# Swapping residues in a nanobody against a Cloacimonadota protein

The target is a pyridoxamine 5'-phosphate oxidase N-terminal domain-containing protein from Cloacimonadota bacterium.

Target sequence: MTRELKKEIWSYFKDTNIVYLATSANNKPAVRPVTLIFHQDRFFIATGNKDAKIKQIKINNNIEFCLSISDGKNGGYIRGFGQAIFNEDIPTKKEIMDVFEYIKHFWKEPDDPGYILLEIKLAEIEYMKIGKMFARREKI

Starting nanobody: DVQLVESGGGLVQPGGSLRLSCAASESTLSFYLMAWYRQGPGEQRELVAVIDGEGNTAYADSVKGRFTISRDNAKNMVYLLMSNLRPEDTAVYYCNRGRNAPWGQGTQVTVSS

A model of the two together, with the target as the first chain:
Amino acid sequence: MTRELKKEIWSYFKDTNIVYLATSANNKPAVRPVTLIFHQDRFFIATGNKDAKIKQIKINNNIEFCLSISDGKNGGYIRGFGQAIFNEDIPTKKEIMDVFEYIKHFWKEPDDPGYILLEIKLAEIEYMKIGKMFARREKI
Amino acid sequence: DVQLVESGGGLVQPGGSLRLSCAASESTLSFYLMAWYRQGPGEQRELVAVIDGEGNTAYADSVKGRFTISRDNAKNMVYLLMSNLRPEDTAVYYCNRGRNAPWGQGTQVTVSS
Repeated sequence: MTRELKKEIWSYFKDTNIVYLATSANNKPAVRPVTLIFHQDRFFIATGNKDAKIKQIKINNNIEFCLSISDGKNGGYIRGFGQAIFNEDIPTKKEIMDVFEYIKHFWKEPDDPGYILLEIKLAEIEYMKIGKMFARREKI
Repeated sequence: DVQLVESGGGLVQPGGSLRLSCAASESTLSFYLMAWYRQGPGEQRELVAVIDGEGNTAYADSVKGRFTISRDNAKNMVYLLMSNLRPEDTAVYYCNRGRNAPWGQGTQVTVSS
């Protein structure tokens, strides 16, 4: 993927985004909407340790997400493919909690065992540019 | 950027109830992280309730058990149901779509005997 194309694709991610996250365990797919955090060119999901997606990711950490994009008239999408990694680094969990204040209302401290920080490590992107008829597949 | 409009505020007696509404003019609120904030006279704006994309909710300690955030995707609305209101709840209430949108005008809630 060219630097210019990556800059274009990454420009669609805000601090927080709605994405539909797909997981798979035991040949059963599951999908749900999640808040995708984009911070310093890294992607995170803050979630609870008892959430169903955590059990699935522990079995199979391969994931896909889909972000819908629009200019108000036409639509497109970005599909990200990669792995969900458990980020257990307390300084990182603290920074995410401090920057994304809403997290503190779910979990009080960065070392709370209920607070799971997933980092999404992307390997591939599928990009349907707004108003185009077909998508591009690009390795990162 | 999303234009958000708050409504449903008013004057109410202590112990009363109000339901605030949050609407977007040109964008969906469905599955977005949404939050209610309030700012009392001479006070800083504080987060009081949040609902995430999966529907999980959390509240500030000062309102827990009395306030309920909810979402109606079919109507493209987010609500704050406020029960057992106290004079300390007097504030301008704002909704916001995470950190992404500018503040609206808000809706005034006044709790007074």

All structures and changes in binding described here are computed predictions, not measurements.

## Round 1: glycine 53 to alanine

Swapping the nanobody's glycine 53 to alanine, in CDR2 (numbering is sequential along each chain), is predicted to boost binding. The glycine only grazes the target's Pro33 and Thr35, whereas alanine rests against Pro33 and Val34 on that strand. Its methyl group probably fills a small nonpolar gap. The nanobody's Arg99 also gains contact with target Phe100, and this design becomes the reference.

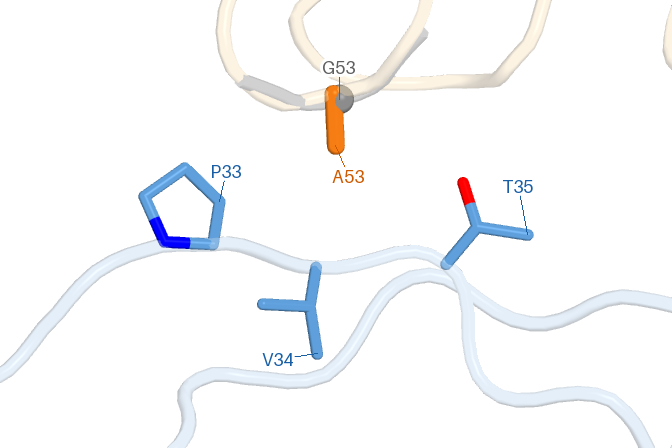
Glycine 53 to alanine, with the old residue in gray, the new one in orange, and target Pro33, Val34 and Thr35 in blue. Here and below, any dashes link polar atoms that lie close in one sampled model; only those that persist from model to model count as bonds in the text.

## Round 2: glutamate 54 to aspartate

Predicted affinity decreases on changing glutamate 54 to aspartate in CDR2. Glutamate lies along target Arg32 and forms a salt bridge with target Lys53. Aspartate, one methylene shorter, loses both yet stays near the negative charge of target Asp51, so reach seems to matter. New hydrogen bonds from CDR3 to target Thr16 do not compensate, and Glu54 stays.

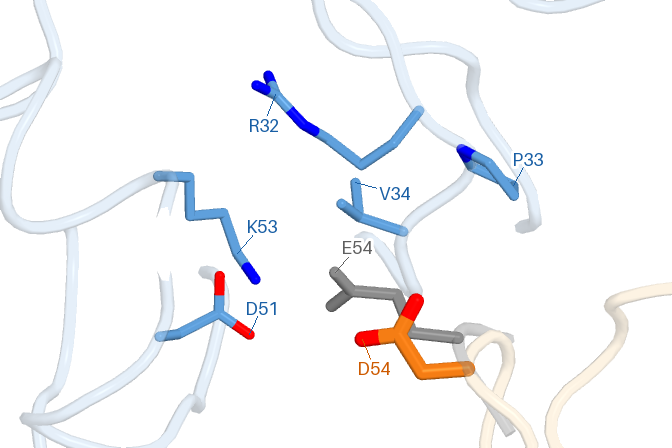
Glutamate 54 to aspartate, with target Arg32, Asp51 and Lys53.

## Round 3: alanine 53 to valine

The calculation disfavors alanine 53 to valine. Valine keeps alanine's contacts with target Pro33 and Val34 and adds Ile18, so no lost contact accounts for the result. A branched side chain may simply fit awkwardly this close to the strand. The reference keeps alanine.

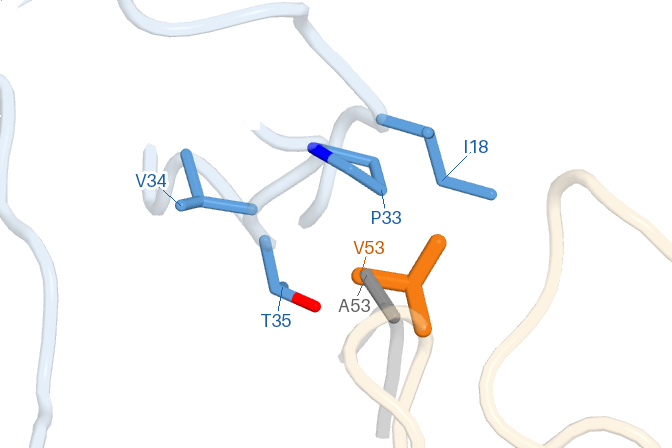
Alanine 53 to valine, with target Ile18, Pro33, Val34 and Thr35.

## Round 4: asparagine 100 to glutamate

With asparagine 100 changed to glutamate in CDR3, the nanobody is predicted to bind far worse, and the swap is dropped. The asparagine only brushes target Asp15. The variant cannot be placed reliably on the target, so its contacts are unknown, though repulsion between the new carboxylate and Asp15 is a reasonable suspicion.

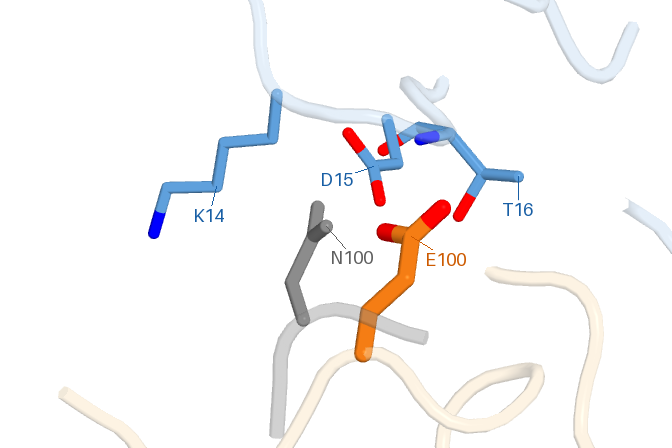
Asparagine 100 to glutamate, laid onto the earlier design's pose, with target Lys14, Asp15 and Thr16.

## Round 5: alanine 53 to isoleucine

Alanine 53 to isoleucine is predicted to destabilize the complex severely. Where alanine sits against target Pro33 and Val34, isoleucine yields no trustworthy arrangement of the two proteins. It is branched like valine and a carbon larger, and its greater penalty suggests limited room. The reference is unchanged.

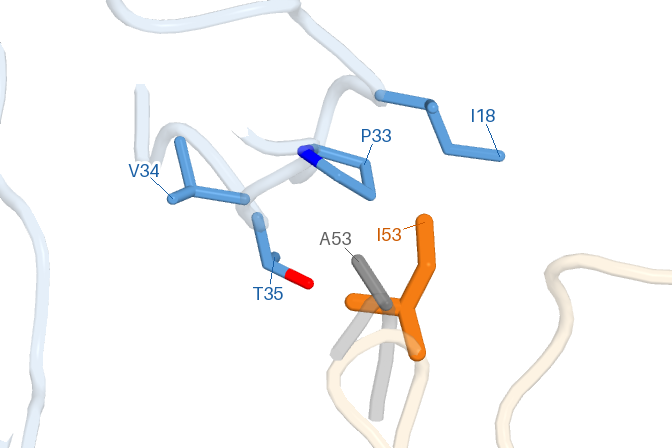
Alanine 53 to isoleucine, with target Ile18, Pro33, Val34 and Thr35.

## Round 6: alanine 53 to methionine

Predicted affinity decreases sharply with alanine 53 to methionine, so alanine remains. Again its fit against target Pro33 and Val34 gives way to an uncertain binding mode. Methionine is unbranched and flexible, which implies that bulk itself is the trouble, with or without a branch.

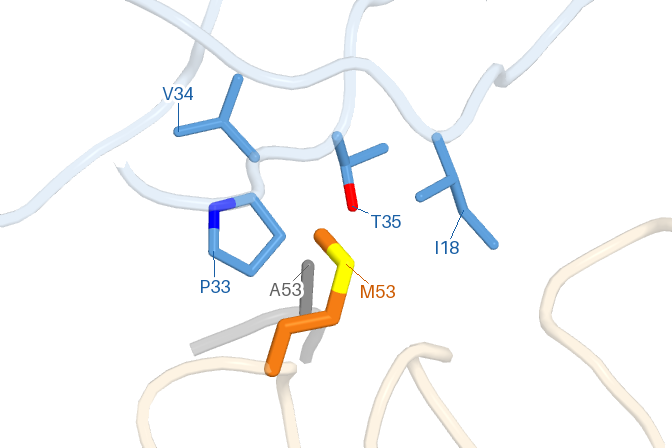
Alanine 53 to methionine, with target Ile18, Pro33, Val34 and Thr35.

## Round 7: alanine 58 to histidine

Changing alanine 58 to histidine in CDR2 is strongly disfavored by the calculation and is not kept. Both residues lie against the target's helical His105 and Phe106, and histidine adds a hydrogen bond to the His105 backbone. The nanobody's Asn100 also gains one to target Thr16.

However, its Asn56 leaves target Phe106, and its Asp61 and Arg99 lose their salt bridges to target Lys108 and Asp15, respectively. Making room for the ring may shift the whole nanobody.

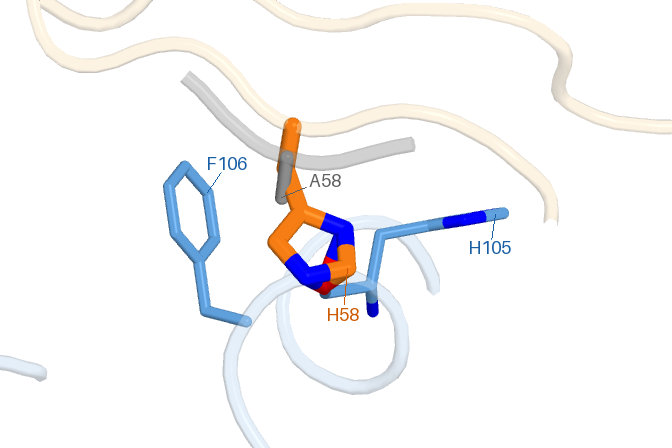
Alanine 58 to histidine, with target His105 and Phe106.

## Round 8: glycine 98 to isoleucine

Predicted affinity increases greatly with glycine 98 to isoleucine in CDR3. Glycine hardly meets target Thr16, while isoleucine hydrogen-bonds to it through the backbone and lays its side chain against target Tyr102. The nanobody's Leu33 also reaches target Thr35, although its Arg99 gives up a hydrogen bond to the backbone of target Val99.

Isoleucine plausibly extends the hydrophobic cover that the nanobody's Leu33, Leu47 and Val50 already give the tyrosine, and it may stiffen the loop. This design, carrying Ala53 and Ile98, becomes the reference.

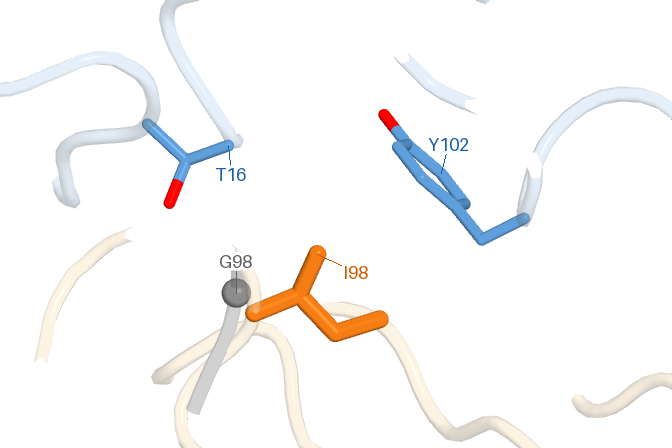
Glycine 98 to isoleucine, with target Thr16 and Tyr102.

## Round 9: alanine 58 to asparagine

Alanine 58 to asparagine is predicted to diminish binding substantially and is set aside. Like histidine, asparagine preserves the contacts with target His105 and Phe106 and hydrogen-bonds to the His105 backbone. Once more the salt bridge between nanobody Asp61 and target Lys108 disappears, suggesting that even modest extra bulk disturbs this edge of the interface.

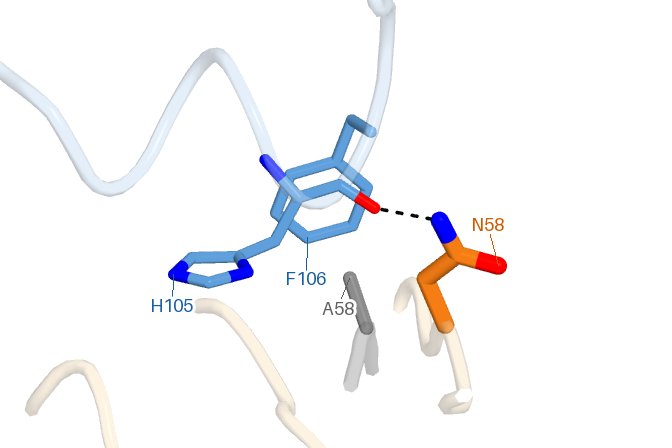
Alanine 58 to asparagine, with target His105 and Phe106.

## Round 10: alanine 58 to isoleucine

After swapping alanine 58 to isoleucine, the design is predicted to bind much worse. Alanine's seat on target His105 and Phe106 might seem to invite a larger hydrophobic group, but no dependable complex emerges. That points to size more than polarity as the obstacle, and alanine stays.

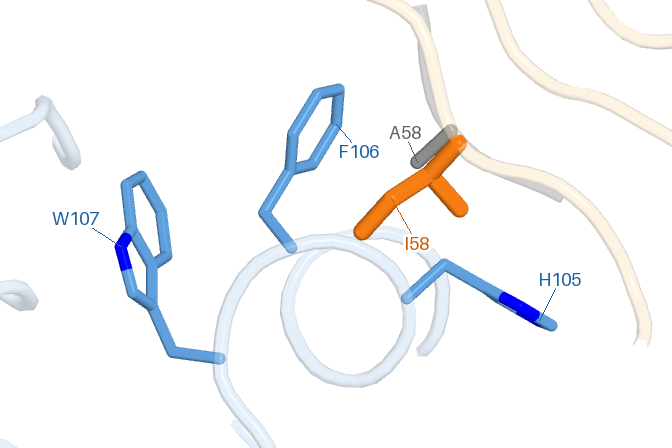
Alanine 58 to isoleucine, with target His105, Phe106 and Trp107.

## Round 11: leucine 33 to isoleucine

The calculation heavily disfavors leucine 33 to isoleucine in CDR1. Either isomer touches target Thr35 and Tyr102, and the nanobody's Asp52 even gains contact with target Phe106. The contacts leave this large penalty unexplained, though branching nearer the backbone could strain the local geometry. Leucine is retained.

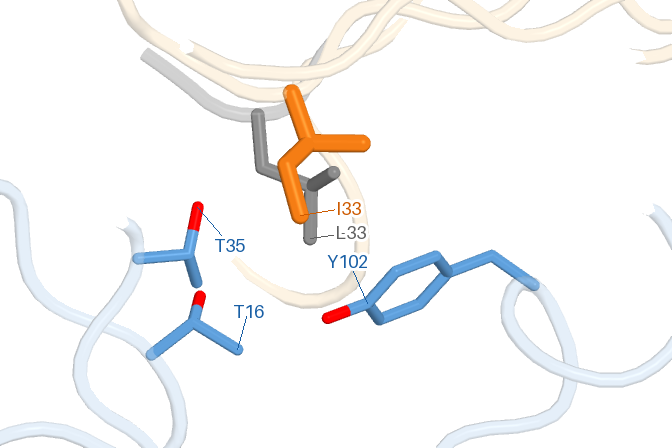
Leucine 33 to isoleucine, with target Thr16, Thr35 and Tyr102.

## Round 12: alanine 58 to glycine

Alanine 58 to glycine is predicted to destabilize the complex markedly, and the reference stands. Without the methyl group, contact with target His105 and Phe106 nearly vanishes. The nanobody's Leu47 and Tyr59 gain backbone hydrogen bonds to His105, but its Leu33 leaves target Thr35 and its Ile98 loses the bond to target Thr16. The methyl may act as both a packing surface and a spacer that sets how the nanobody sits.

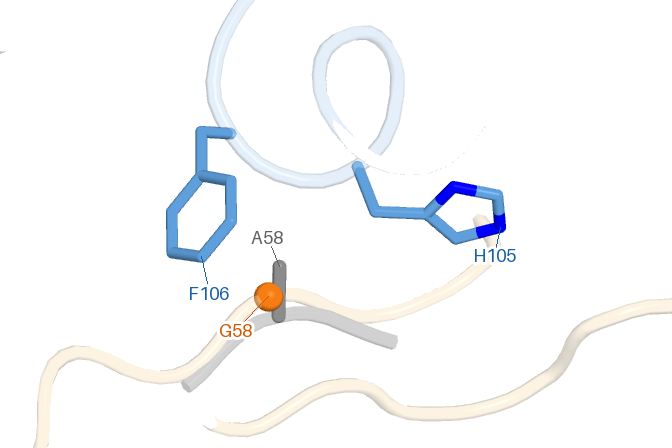
Alanine 58 to glycine, with target His105 and Phe106.

## Round 13: tyrosine 32 to arginine

Swapping tyrosine 32 to arginine in CDR1 is predicted to diminish binding. Arginine still touches target Ile18, but the nanobody's neighboring Phe31 no longer does. CDR3 gains hydrogen bonds to target Asp15 and Val99 and escapes a like-charge approach to Lys14, yet its Ile98 loses the bond to target Thr16. The tyrosine ring may help hold Phe31 on its hydrophobic patch, and it stays in the reference.

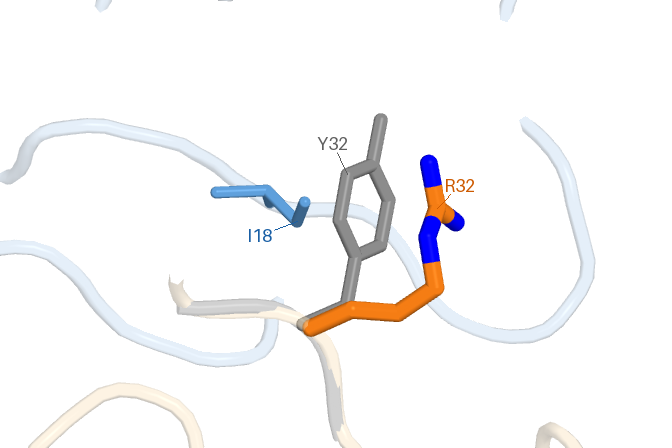
Tyrosine 32 to arginine, with target Ile18.

## Round 14: tyrosine 59 to glutamine

Predicted affinity is essentially unchanged by tyrosine 59 to glutamine in CDR2. Both residues merely skim target His105, so this side chain probably contributes little. A salt bridge appears between nanobody Asp1 and target Lys14 without evident benefit, and the swap is not carried forward.

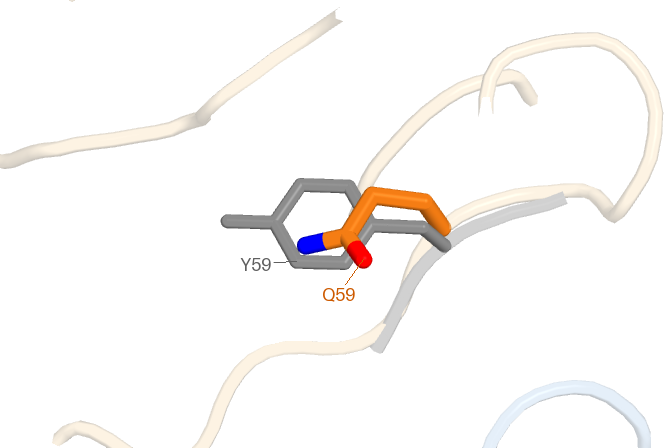
Tyrosine 59 to glutamine, with no target residue near enough to be drawn.

## Round 15: alanine 58 to phenylalanine

Alanine 58 to phenylalanine brings a steep decrease in predicted affinity and is discarded. An aromatic ring could in principle stack with target His105 or Phe106, which alanine touches, but the variant finds no convincing position on the target. Crowding is again the likely cause.

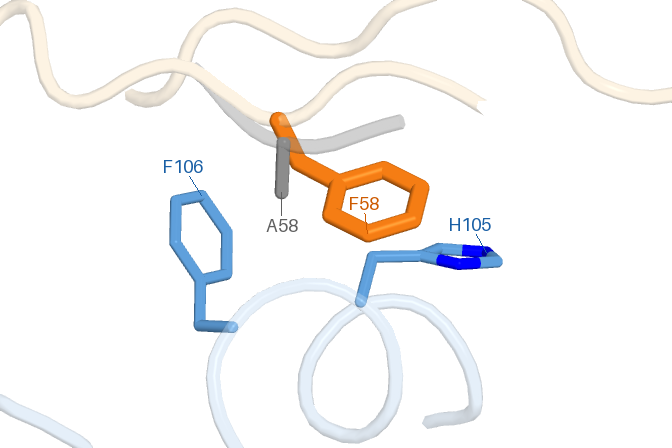
Alanine 58 to phenylalanine, with target His105 and Phe106.

## Round 16: alanine 53 to valine

Alanine 53 to valine, now alongside Ile98, is strongly disfavored by the calculation. Valine meets target Pro33 and Val34 just as alanine does, and hydrogen bonds appear elsewhere to target Thr16, Val99 and His105. But nanobody Leu33 parts from target Thr35, and nanobody Glu54 from target Arg32, as though the extra bulk pries them off the strand. Alanine is kept.

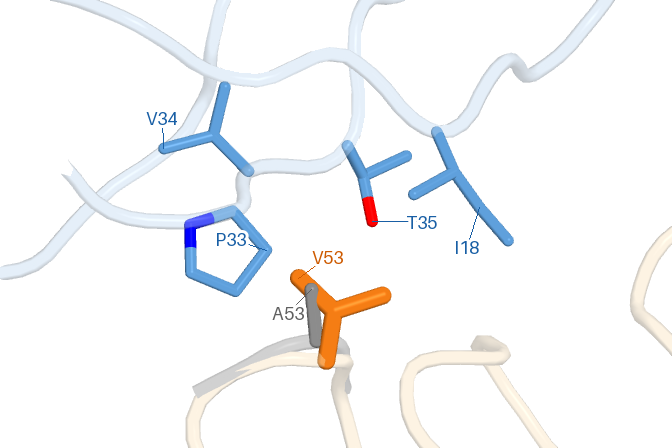
Alanine 53 to valine, with target Ile18, Pro33, Val34 and Thr35.

## Round 17: asparagine 100 to valine

With asparagine 100 changed to valine, the nanobody is predicted to bind worse. In the current reference, asparagine leans on target Lys14, makes a backbone hydrogen bond to it, and bonds to the backbone of target Thr16. Valine keeps only the packing, and a restored bond from nanobody Arg99 to target Val99 does not make up the difference. A neutral amide seems to suit this polar stretch, and asparagine remains.

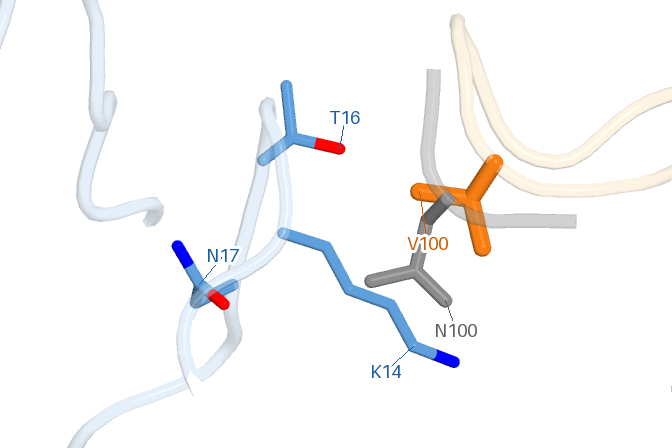
Asparagine 100 to valine, with target Lys14, Thr16 and Asn17.

## The resulting design and what the target wants

The best design comes from round 8 and combines glycine 53 to alanine with glycine 98 to isoleucine. It is predicted to bind far better than the starting nanobody, with a confidently modelled interface.

Final nanobody: DVQLVESGGGLVQPGGSLRLSCAASESTLSFYLMAWYRQGPGEQRELVAVIDAEGNTAYADSVKGRFTISRDNAKNMVYLLMSNLRPEDTAVYYCNRIRNAPWGQGTQVTVSS

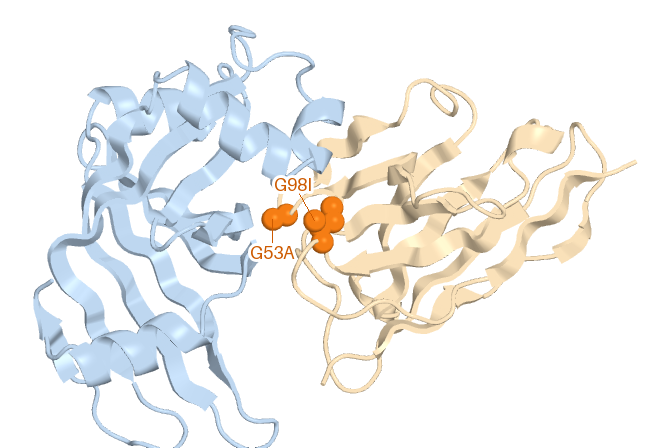
The whole final complex, with the target in pale blue, the nanobody in pale orange, and its Ala53 and Ile98 side chains as orange spheres.

The predictions favor hydrophobic cover for target Tyr102, supplied by nanobody Leu33, Leu47, Val50 and Ile98, with leucine much preferred to isoleucine at 33. The nanobody's aromatic Phe31 and Tyr32 cover target Ile18, where arginine is a poorer substitute for the tyrosine.

At nanobody positions 53 and 58, facing the target's Pro33–Val34 strand and His105–Phe106 helix respectively, the calculation prefers alanine to glycine and to every larger residue tried.

Around these contacts, the favored design uses Glu54, Asp61 and Arg99 to pair with target Lys53, Lys108 and Asp15, and Asn100 to hydrogen-bond with target Lys14 and Thr16. The predictions argue against shortening Glu54, replacing Asn100 with glutamate or valine, or gaining a local hydrogen bond at the expense of packing and salt bridges elsewhere.